# Antibody contacts on a DUF1902 protein

The target is a DUF1902 domain-containing protein from Sinorhizobium, or possibly one domain of it: MSQERYELILDPTDHWTVWDNVTGVPVVFADQILGGLTEEEAEAALRVLVELDRNRAATAVVDAA

The starting binder is an antibody Fv: VH: EVQLVQSGAEVKKPGSSVKVSCKASGGTSNNYAISWVRQAPGQGLEWMGGYNHILDLINYAQKFQGRVTITADESTSTAYMELSSLRSEDTAVYYCARSYVNEGRILRNLLGAMEYWGQGTLVTVSS VL: DIQMTQSPSSLSASVGDRVTITCRASQSVSKYLNWYQQKPGKAPKLLIYDATSLQSGVPSRFSGSGSGTDFTLTISSLQPEDFATYYCQQSLGLTATFGQGTKLEIK

Backbone model:
């Protein structure tokens, strides 16, 4: 697979973190690390992030941070 | 206490388009999402698409992709839904609905629970 | 898209009865499941959000339970004003999807 920006990482407490492969750290949104998620929450968040990046590439960037 | 007022009933011919408006009043928060939901006579609720204001992100139900367009005019606090290539089975009441959304969980709960609803707009498609 | 299936499609009950309506998701929606009441000729009204949280102004006889794929709306003691159609709706991620509805009638 080509480089994917976001990756789901299972932590030692059996919760999921959304990792940002561009920054090399977990995704931070609204001053919160995107972690401690259930699997379905992490998958949903990943899909939203991908859609946001696609929208930013197509239009003027709106900085959500 | 947000109020949503929709445009009036419309009668349309097959193959044409309809654009329904939804004007919001009251409320002070910009942390919201708007969904469009329709209900054919005697049938259930069907989500068509939504707009999240915080992320400026629009998403459509797969069934309506390519026929529905959602837009918003911030200066008038009005959202619009346009449905093209109308067929008789598009006869329905069209609702707008508004959710408050929490930035802390917005990435996993983009549209939220639909707390406020417009009065509905009947669109009749007939030859 | 995630499919939501309600059971039963319709139900007859008497005032005072305990009523249970179920909703099943085609894949897990975590806790992001909402319940609505709709009376004829009216817009839907939110009852329960996030599976178990009671919306402000909704009587305490309404309760929600469940997570993942299986959810339940319960009315502990049915009142005359509770005749309506009830809908579940998932709100996980990018989309929202309604169940087909459960019509509640007086016996």
């Amino acid at each position: 697979m080509s480089q994917e920006r976001y990756e789901l990482i299972l932590d030692p407490t059996d919760h999921w973190t959304v990792w940002d492969n561009v920054t090399g750290v977990p995704v931070v949104f609204a001053d919160q690390i995107l972690g401690g998620l259930t699997e379905e929450e992490a998958e949903a968040a990943l899909r939203v992030l991908v859609e946001l990046d696609r929208n930013r590439a197509a239009t003027a960037v709106v900085d959500a941070a | 206490e947000v109020q949503l007022v929709q445009s009036g009933a419309e009668v349309k011919k097959p193959g044409s388009s309809v654009k329904v408006s939804c004007k919001a009043s009251g409320g002070t928060s910009n942390n919201y999402a708007i969904s469009w939901v329709r209900q054919a006579p005697g049938q259930g609720l069907e989500w068509m698409g939504g707009y999240n204001h915080i992320l400026d992100l629009i998403n459509y139900a797969q069934k309506f992709q390519g026929r529905v367009t959602i837009t918003a005019d911030e200066s008038t606090s009005t959202a619009y839904m346009e449905l093209s290539s109308l067929r008789s089975e598009d006869t329905a009441v069209y609702y707008c609905a508004r959710s408050y959304v929490n930035e802390g969980r917005i990435l996993r709960n983009l549209l939220g629970a639909m707390e406020y609803w417009g009065q509905g707009t009947l669109v009749t498609v007939s030859s | 898209d995630i499919q939501m299936t309600q059971s039963p499609s319709s139900l007859s009950a008497s005032v005072g009865d305990r009523v249970t309506i179920t909703c099943r998701a085609s894949q897990s929606v975590s806790k992001y499941l909402n319940w609505y009441q709709q009376k004829p000729g009216k817009a839907p009204k939110l009852l329960i959000y996030d599976a178990t949280s009671l919306q402000s102004g909704v009587p305490s006889r309404f309760s929600g339970s469940g997570s993942g794929t299986d959810f339940t709306l319960t009315i502990s003691s049915l009142q005359p004003e509770d005749f309506a159609t009830y809908y579940c709706q998932q709100s996980l991620g990018l989309t929202a999807t309604f169940g087909q509805g459960t019509k509640l009638e007086i016996k």

The site combines a helical stretch, from Glu40 to Asn55, with loop residues including Phe29, Gln32, Leu34 and Leu37. Its chemistry ranges from hydrophobic Val48, Leu49 and Leu52 to charged Glu40, Glu41, Arg47 and Glu51.

Antibody residues carry H: or L: for the heavy or light chain, numbered sequentially along each, while target residues have no prefix. All structures and binding effects here come from prediction, with none measured in a laboratory. Each round is compared with the baseline, the best design up to that point.

## The CDR-H2 loop

Round 1 puts methionine in place of H:Ile54, which has no consistent contact with the target. Predicted affinity decreases, and the starting design remains the baseline. The model cannot place the variant reliably, and the contacts do not explain why.

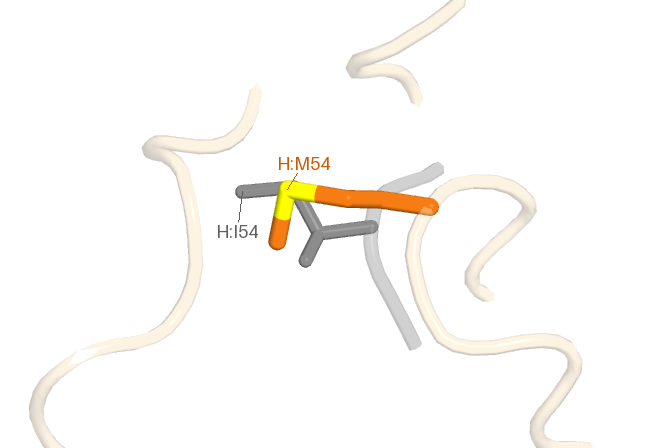
Methionine in place of H:Ile54, with the old side chain gray and the new one orange; target residues, blue in other close-ups, are too distant to appear. Here and below, any dashes link polar atoms that lie close in one sampled model; the text follows the consensus of the predictions, so the two can differ.

## The light chain and the helix

Round 2 tries glutamine in place of L:Ser30, which rests against Glu40. Predicted affinity is essentially unchanged, so the baseline stays. Glutamine keeps that contact and hydrogen-bonds to the Glu40 backbone, but the antibody shifts. H:Asn59 gains a hydrogen bond to Glu51, for example, while heavy-chain contacts with Phe29, Leu34 and Leu52 are lost. Gains and losses may cancel.

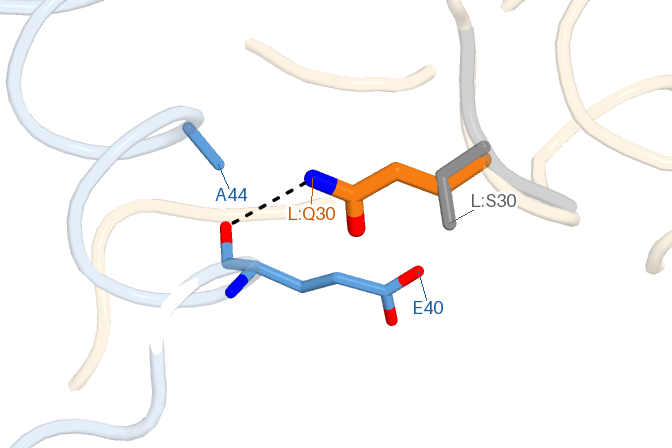
Glutamine in place of L:Ser30 near Glu40 and Ala44, with the old binder laid onto the new pose.

In round 3, isoleucine stands in place of L:Leu92, which touches Glu40 and Ala44. The model sees about the same binding, and leucine is retained. Isoleucine covers the same residues, as might be expected of an isomer. A salt bridge appears between H:Arg108 and Glu41 without evident benefit.

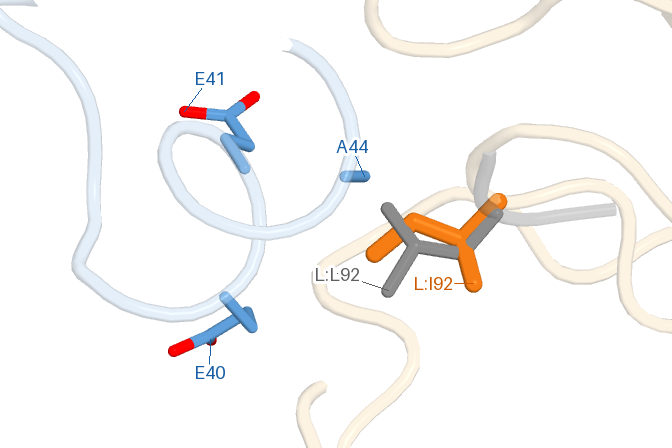
Isoleucine in place of L:Leu92, beside Glu40, Glu41 and Ala44.

Round 4 introduces glutamate in place of L:Leu94, which lies against Arg47, Val48 and Glu51. This is predicted to boost binding, and the variant becomes the baseline. Glutamate gives up Val48 and Glu51 but forms a salt bridge with Arg47, suggesting that charge pairing is worth more here than hydrophobic cover. Other additions may contribute: the H:Arg108 bridge to Glu41, and hydrogen bonds from H:Asn59 to Glu51 and from the L:Ser30 backbone to Glu40.

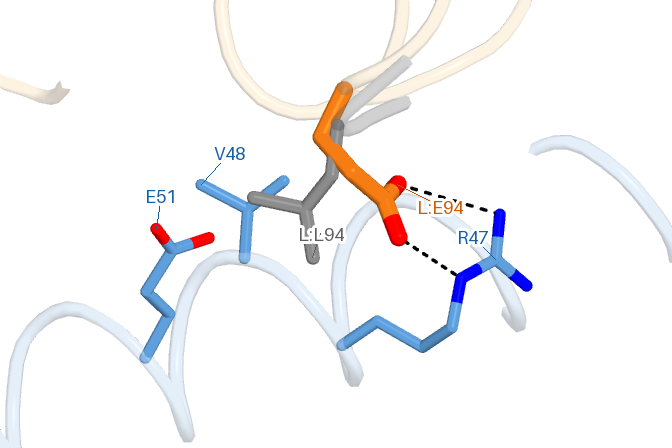
Glutamate in place of L:Leu94, with Arg47, Val48 and Glu51.

Round 5 tests tyrosine in place of L:Ser30, now both touching and hydrogen-bonded to Glu40. The variant is expected to be a much weaker binder and is dropped. No dependable arrangement emerges. A rigid ring may be harder to accommodate than flexible glutamine was.

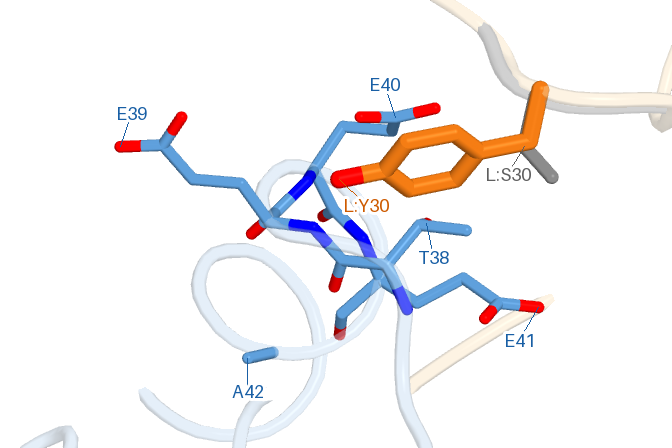
Tyrosine in place of L:Ser30, laid onto the earlier pose near Thr38, Glu40 and Glu41.

For round 6, phenylalanine goes in place of L:Leu92, against Glu40 and Ala44. Predicted affinity decreases sharply, so leucine stays. The docking is uncertain, but since isoleucine was tolerated, the space plausibly suits an aliphatic group better than a broad ring.

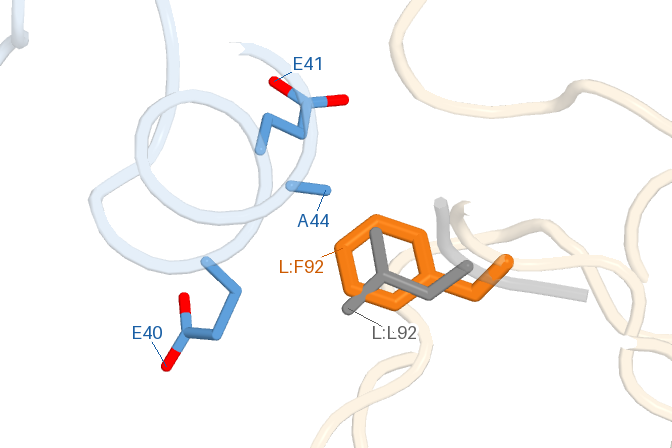
Phenylalanine in place of L:Leu92, near Glu40, Glu41 and Ala44.

Round 7 places arginine in place of L:Tyr32, which leans on Glu41 and hydrogen-bonds to it. By the model, this variant is far less likely to bind, and it is set aside. It has no well-defined position on the target. Opposite charge alone apparently cannot replace tyrosine's combination of ring and hydroxyl.

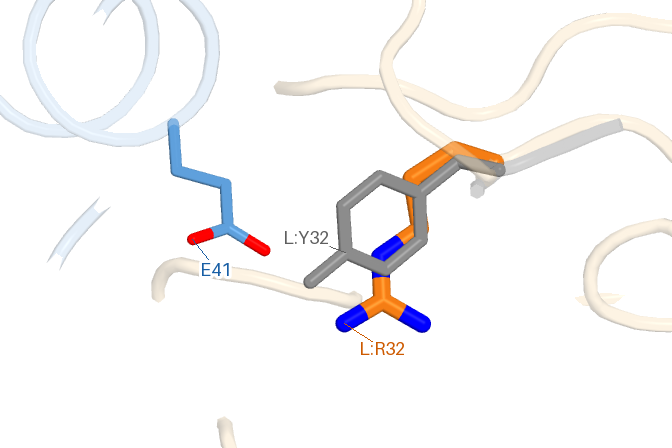
Arginine in place of L:Tyr32, next to Glu41.

Round 8 uses isoleucine in place of L:Glu94, the salt-bridge partner of Arg47. The substitution is expected to hurt badly, and glutamate is kept. The modelled complex becomes unreliable. Losing the charge pair is a likely cause, though leucine managed without it, so isoleucine's branching near the backbone may also matter.

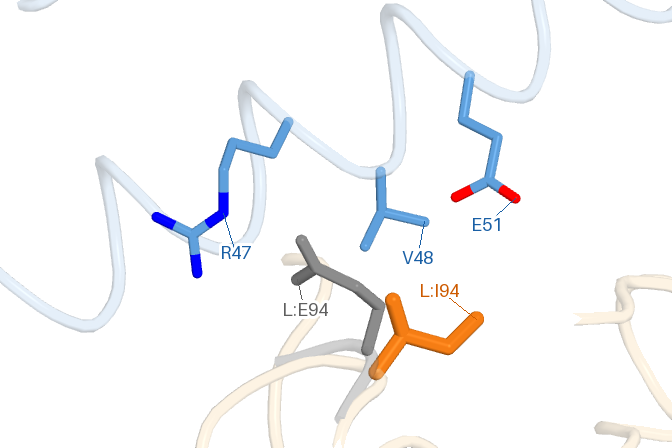
Isoleucine in place of L:Glu94, laid onto the earlier pose by Arg47, Val48 and Glu51.

## The hydrophobic patch and the Glu40 edge

Round 9 brings arginine in place of H:Leu57, which in the baseline contacts Glu51 and Leu52. This is predicted to diminish binding greatly, leaving the baseline as it is. No trustworthy pose results. Although Glu51 offers an opposite charge, leucine's compact nonpolar surface probably suits Leu52 better.

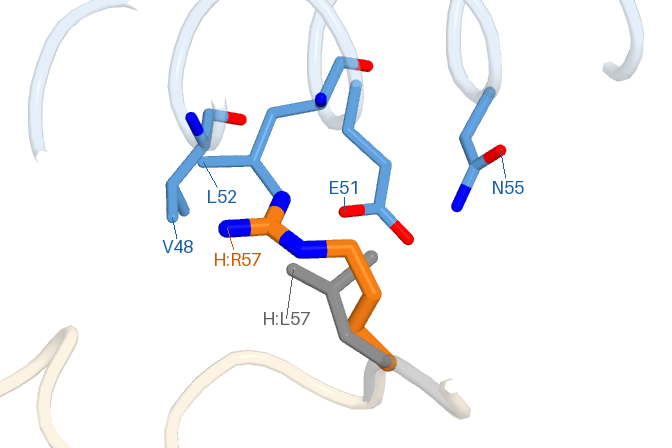
Arginine in place of H:Leu57, laid onto the earlier pose near Val48, Glu51, Leu52 and Asn55.

Round 10 has phenylalanine in place of L:Ser28, which touches Glu40 and donates a hydrogen bond to it. A much weaker binder is expected, so serine remains. The model does not settle on a placement. Phenylalanine adds bulk and cannot supply that bond, and either could be responsible.

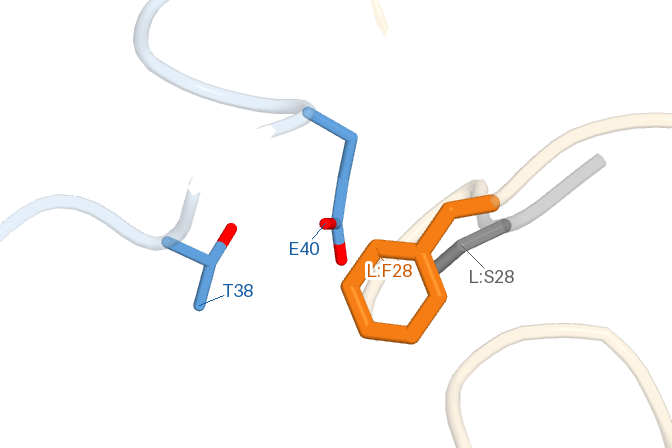
Phenylalanine in place of L:Ser28, laid onto the earlier pose beside Thr38 and Glu40.

In round 11, glutamine is tried in place of H:Leu55, which nestles against Phe29 and Leu52. Predicted affinity decreases steeply, and the substitution is discarded. Its contacts cannot be read with confidence. An amide between these nonpolar groups would probably shed water without finding new hydrogen-bond partners.

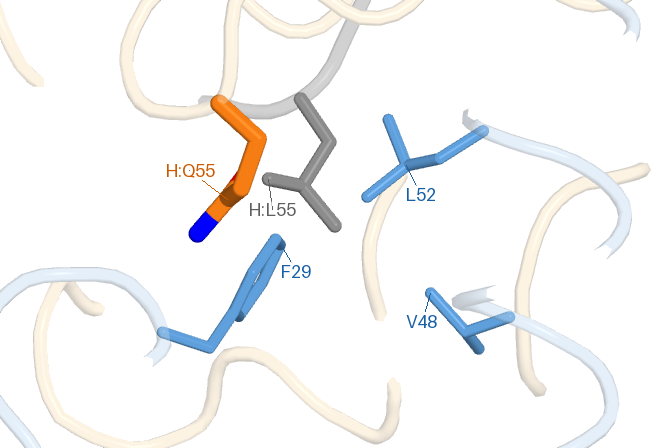
Glutamine in place of H:Leu55, among Phe29, Val48 and Leu52.

Round 12 sets phenylalanine in place of H:Leu110, which touches Val48 in the baseline. The model rates binding as far less likely, so leucine is preserved. The resulting geometry is doubtful. Both side chains are hydrophobic, which points to size or shape as the problem.

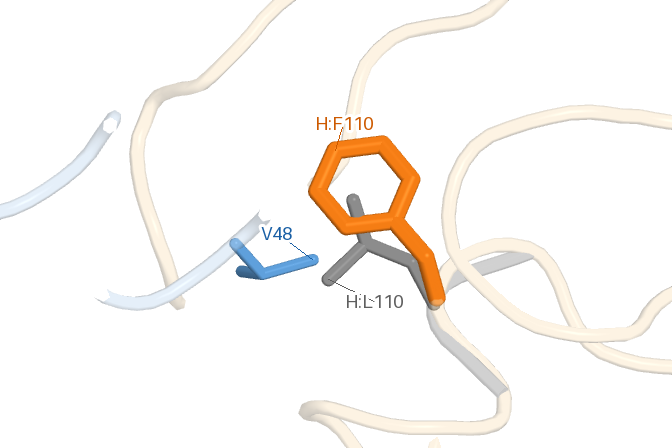
Phenylalanine in place of H:Leu110, near Val48.

Round 13 examines leucine in place of H:Gly104, which only grazes Gln32. Predicted binding holds about level, and the baseline keeps glycine. Leucine does settle against Gln32, but covering this polar loop residue seems to add little.

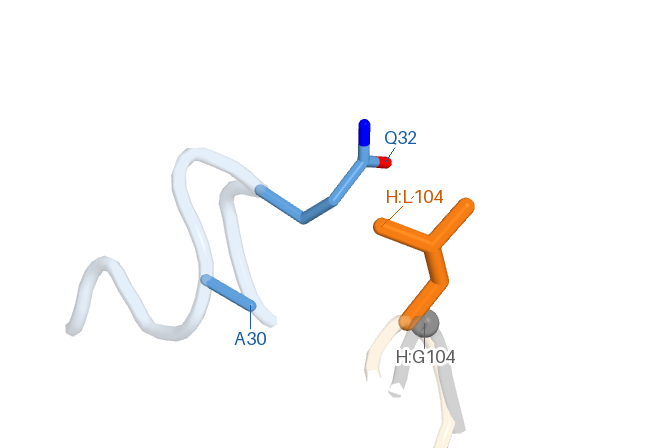
Leucine in place of H:Gly104, with Ala30 and Gln32.

Round 14 puts valine in place of L:Ser30, whose backbone hydrogen-bonds to neighboring Glu40. It is expected to hurt considerably and is not kept. The binding mode is unresolved. Length alone cannot explain this, since glutamine was tolerated on the earlier baseline. The position may prefer polar side chains without a ring or a branch near the backbone.

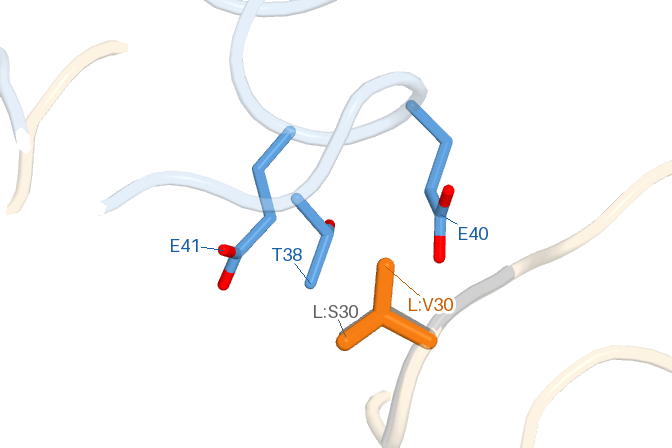
Valine in place of L:Ser30, laid onto the earlier pose near Thr38, Glu40 and Glu41.

Round 15 takes tyrosine in place of L:Ser28, a hydrogen-bond donor to Glu40. The model predicts greatly diminished binding, so serine stays. No convincing complex forms in the prediction. Tyrosine's hydroxyl sits much farther out than serine's, and together with phenylalanine this suggests that rings fit poorly here.

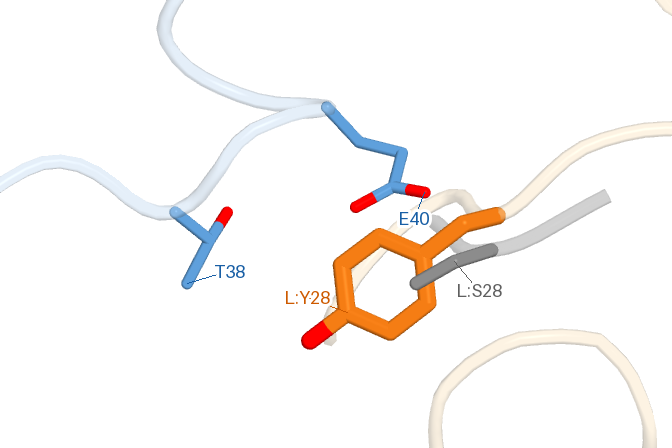
Tyrosine in place of L:Ser28, beside Thr38 and Glu40.

Round 16 tests valine in place of H:Leu107, which reaches Phe29, Leu34, Ala45, Val48 and Leu49. Predicted affinity falls a long way, and the baseline stands. The fit to the target becomes uncertain. Valine, one carbon shorter, probably cannot fill this hydrophobic pocket between loop and helix.

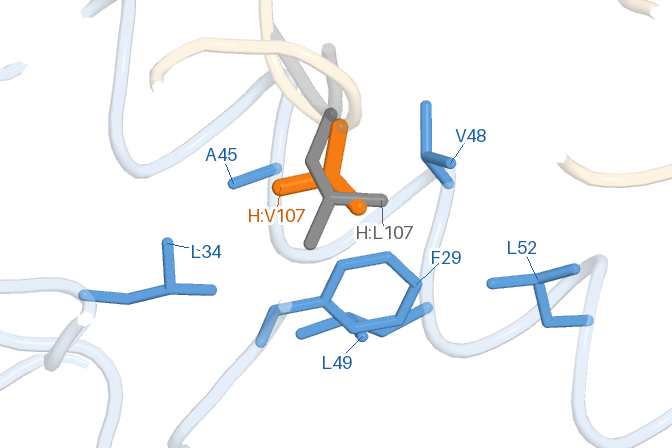
Valine in place of H:Leu107, surrounded by Phe29, Leu34, Ala45, Val48, Leu49 and Leu52.

## The surface around Glu41

Round 17 introduces tryptophan in place of H:Arg108, which lies along Leu37 and Glu41 and forms a salt bridge with the latter. The variant is expected to be a much stronger binder and becomes the baseline. Tryptophan touches the same residues without the bridge, while L:Leu92 loses contact with Ala44. Its broad ring likely covers Leu37 and the hydrocarbon part of Glu41 well enough to outweigh both losses.

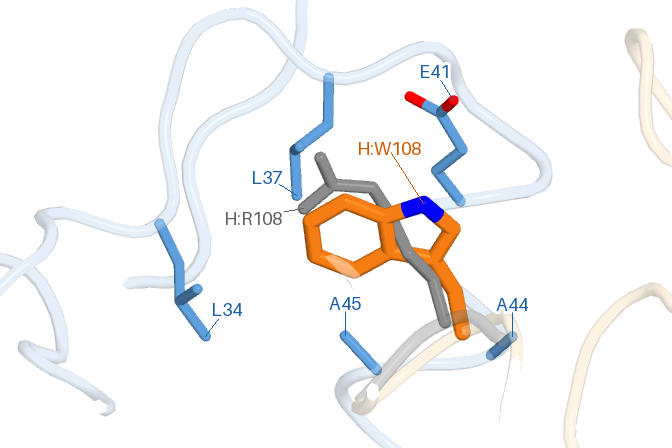
Tryptophan in place of H:Arg108, with Leu34, Leu37, Glu41, Ala44 and Ala45.

Round 18 tries arginine in place of L:Tyr32 on this baseline, where tyrosine still touches and hydrogen-bonds to Glu41. The substitution is predicted to diminish binding severely and is rejected. Arginine does form a salt bridge with Glu41, which also gains a hydrogen bond from L:Ser30 and contact with L:Leu92. These additions do not account for the decline, but losing the ring's packing might.

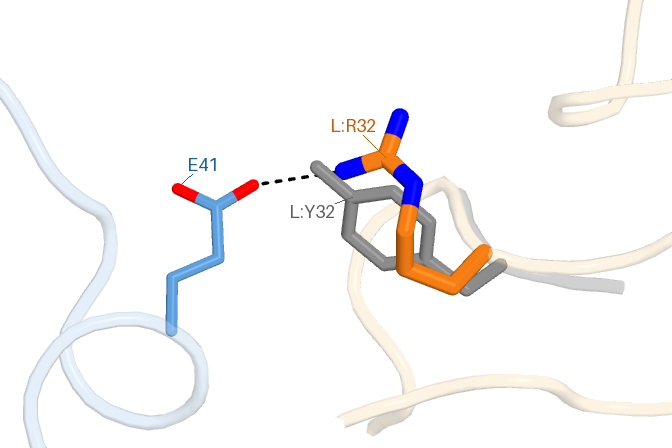
Arginine in place of L:Tyr32, facing Glu41.

## What the target asks of a binder

The best design overall carries glutamate in place of L:Leu94 and tryptophan in place of H:Arg108. It has a confidently modelled interface and is predicted to bind far better than the start.

Its sequence is: VH: EVQLVQSGAEVKKPGSSVKVSCKASGGTSNNYAISWVRQAPGQGLEWMGGYNHILDLINYAQKFQGRVTITADESTSTAYMELSSLRSEDTAVYYCARSYVNEGRILWNLLGAMEYWGQGTLVTVSS VL: DIQMTQSPSSLSASVGDRVTITCRASQSVSKYLNWYQQKPGKAPKLLIYDATSLQSGVPSRFSGSGSGTDFTLTISSLQPEDFATYYCQQSLGETATFGQGTKLEIK

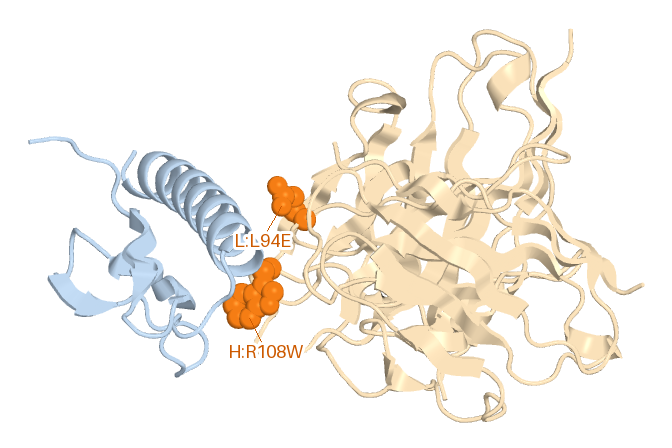
The whole final complex, with the target pale blue, the binder pale orange and the substituted side chains as orange spheres.

The predictions favor a closely fitted hydrophobic center. H:Leu107 fills the pocket between loop and helix, supported by H:Leu55 on Phe29 and Leu52, H:Leu57 on Glu51 and Leu52, and H:Leu110 on Val48. H:Ile106 also touches Phe29, though it was never varied.

The charged residues call for different partners. In the model, Arg47 prefers an acidic side chain at L:94, whereas Glu41 prefers aromatic neighbors, H:Trp108 and L:Tyr32, to arginine. Glu40 is suited by serines at L:28 and L:30 and an aliphatic residue at L:92.

The predictions argue against rings at L:28, L:30, L:92 and H:110, valine at L:30 or H:107, isoleucine at L:94, methionine at H:54, and polar replacements for H:Leu55 or H:Leu57. They also caution against choosing arginine simply because a glutamate is nearby.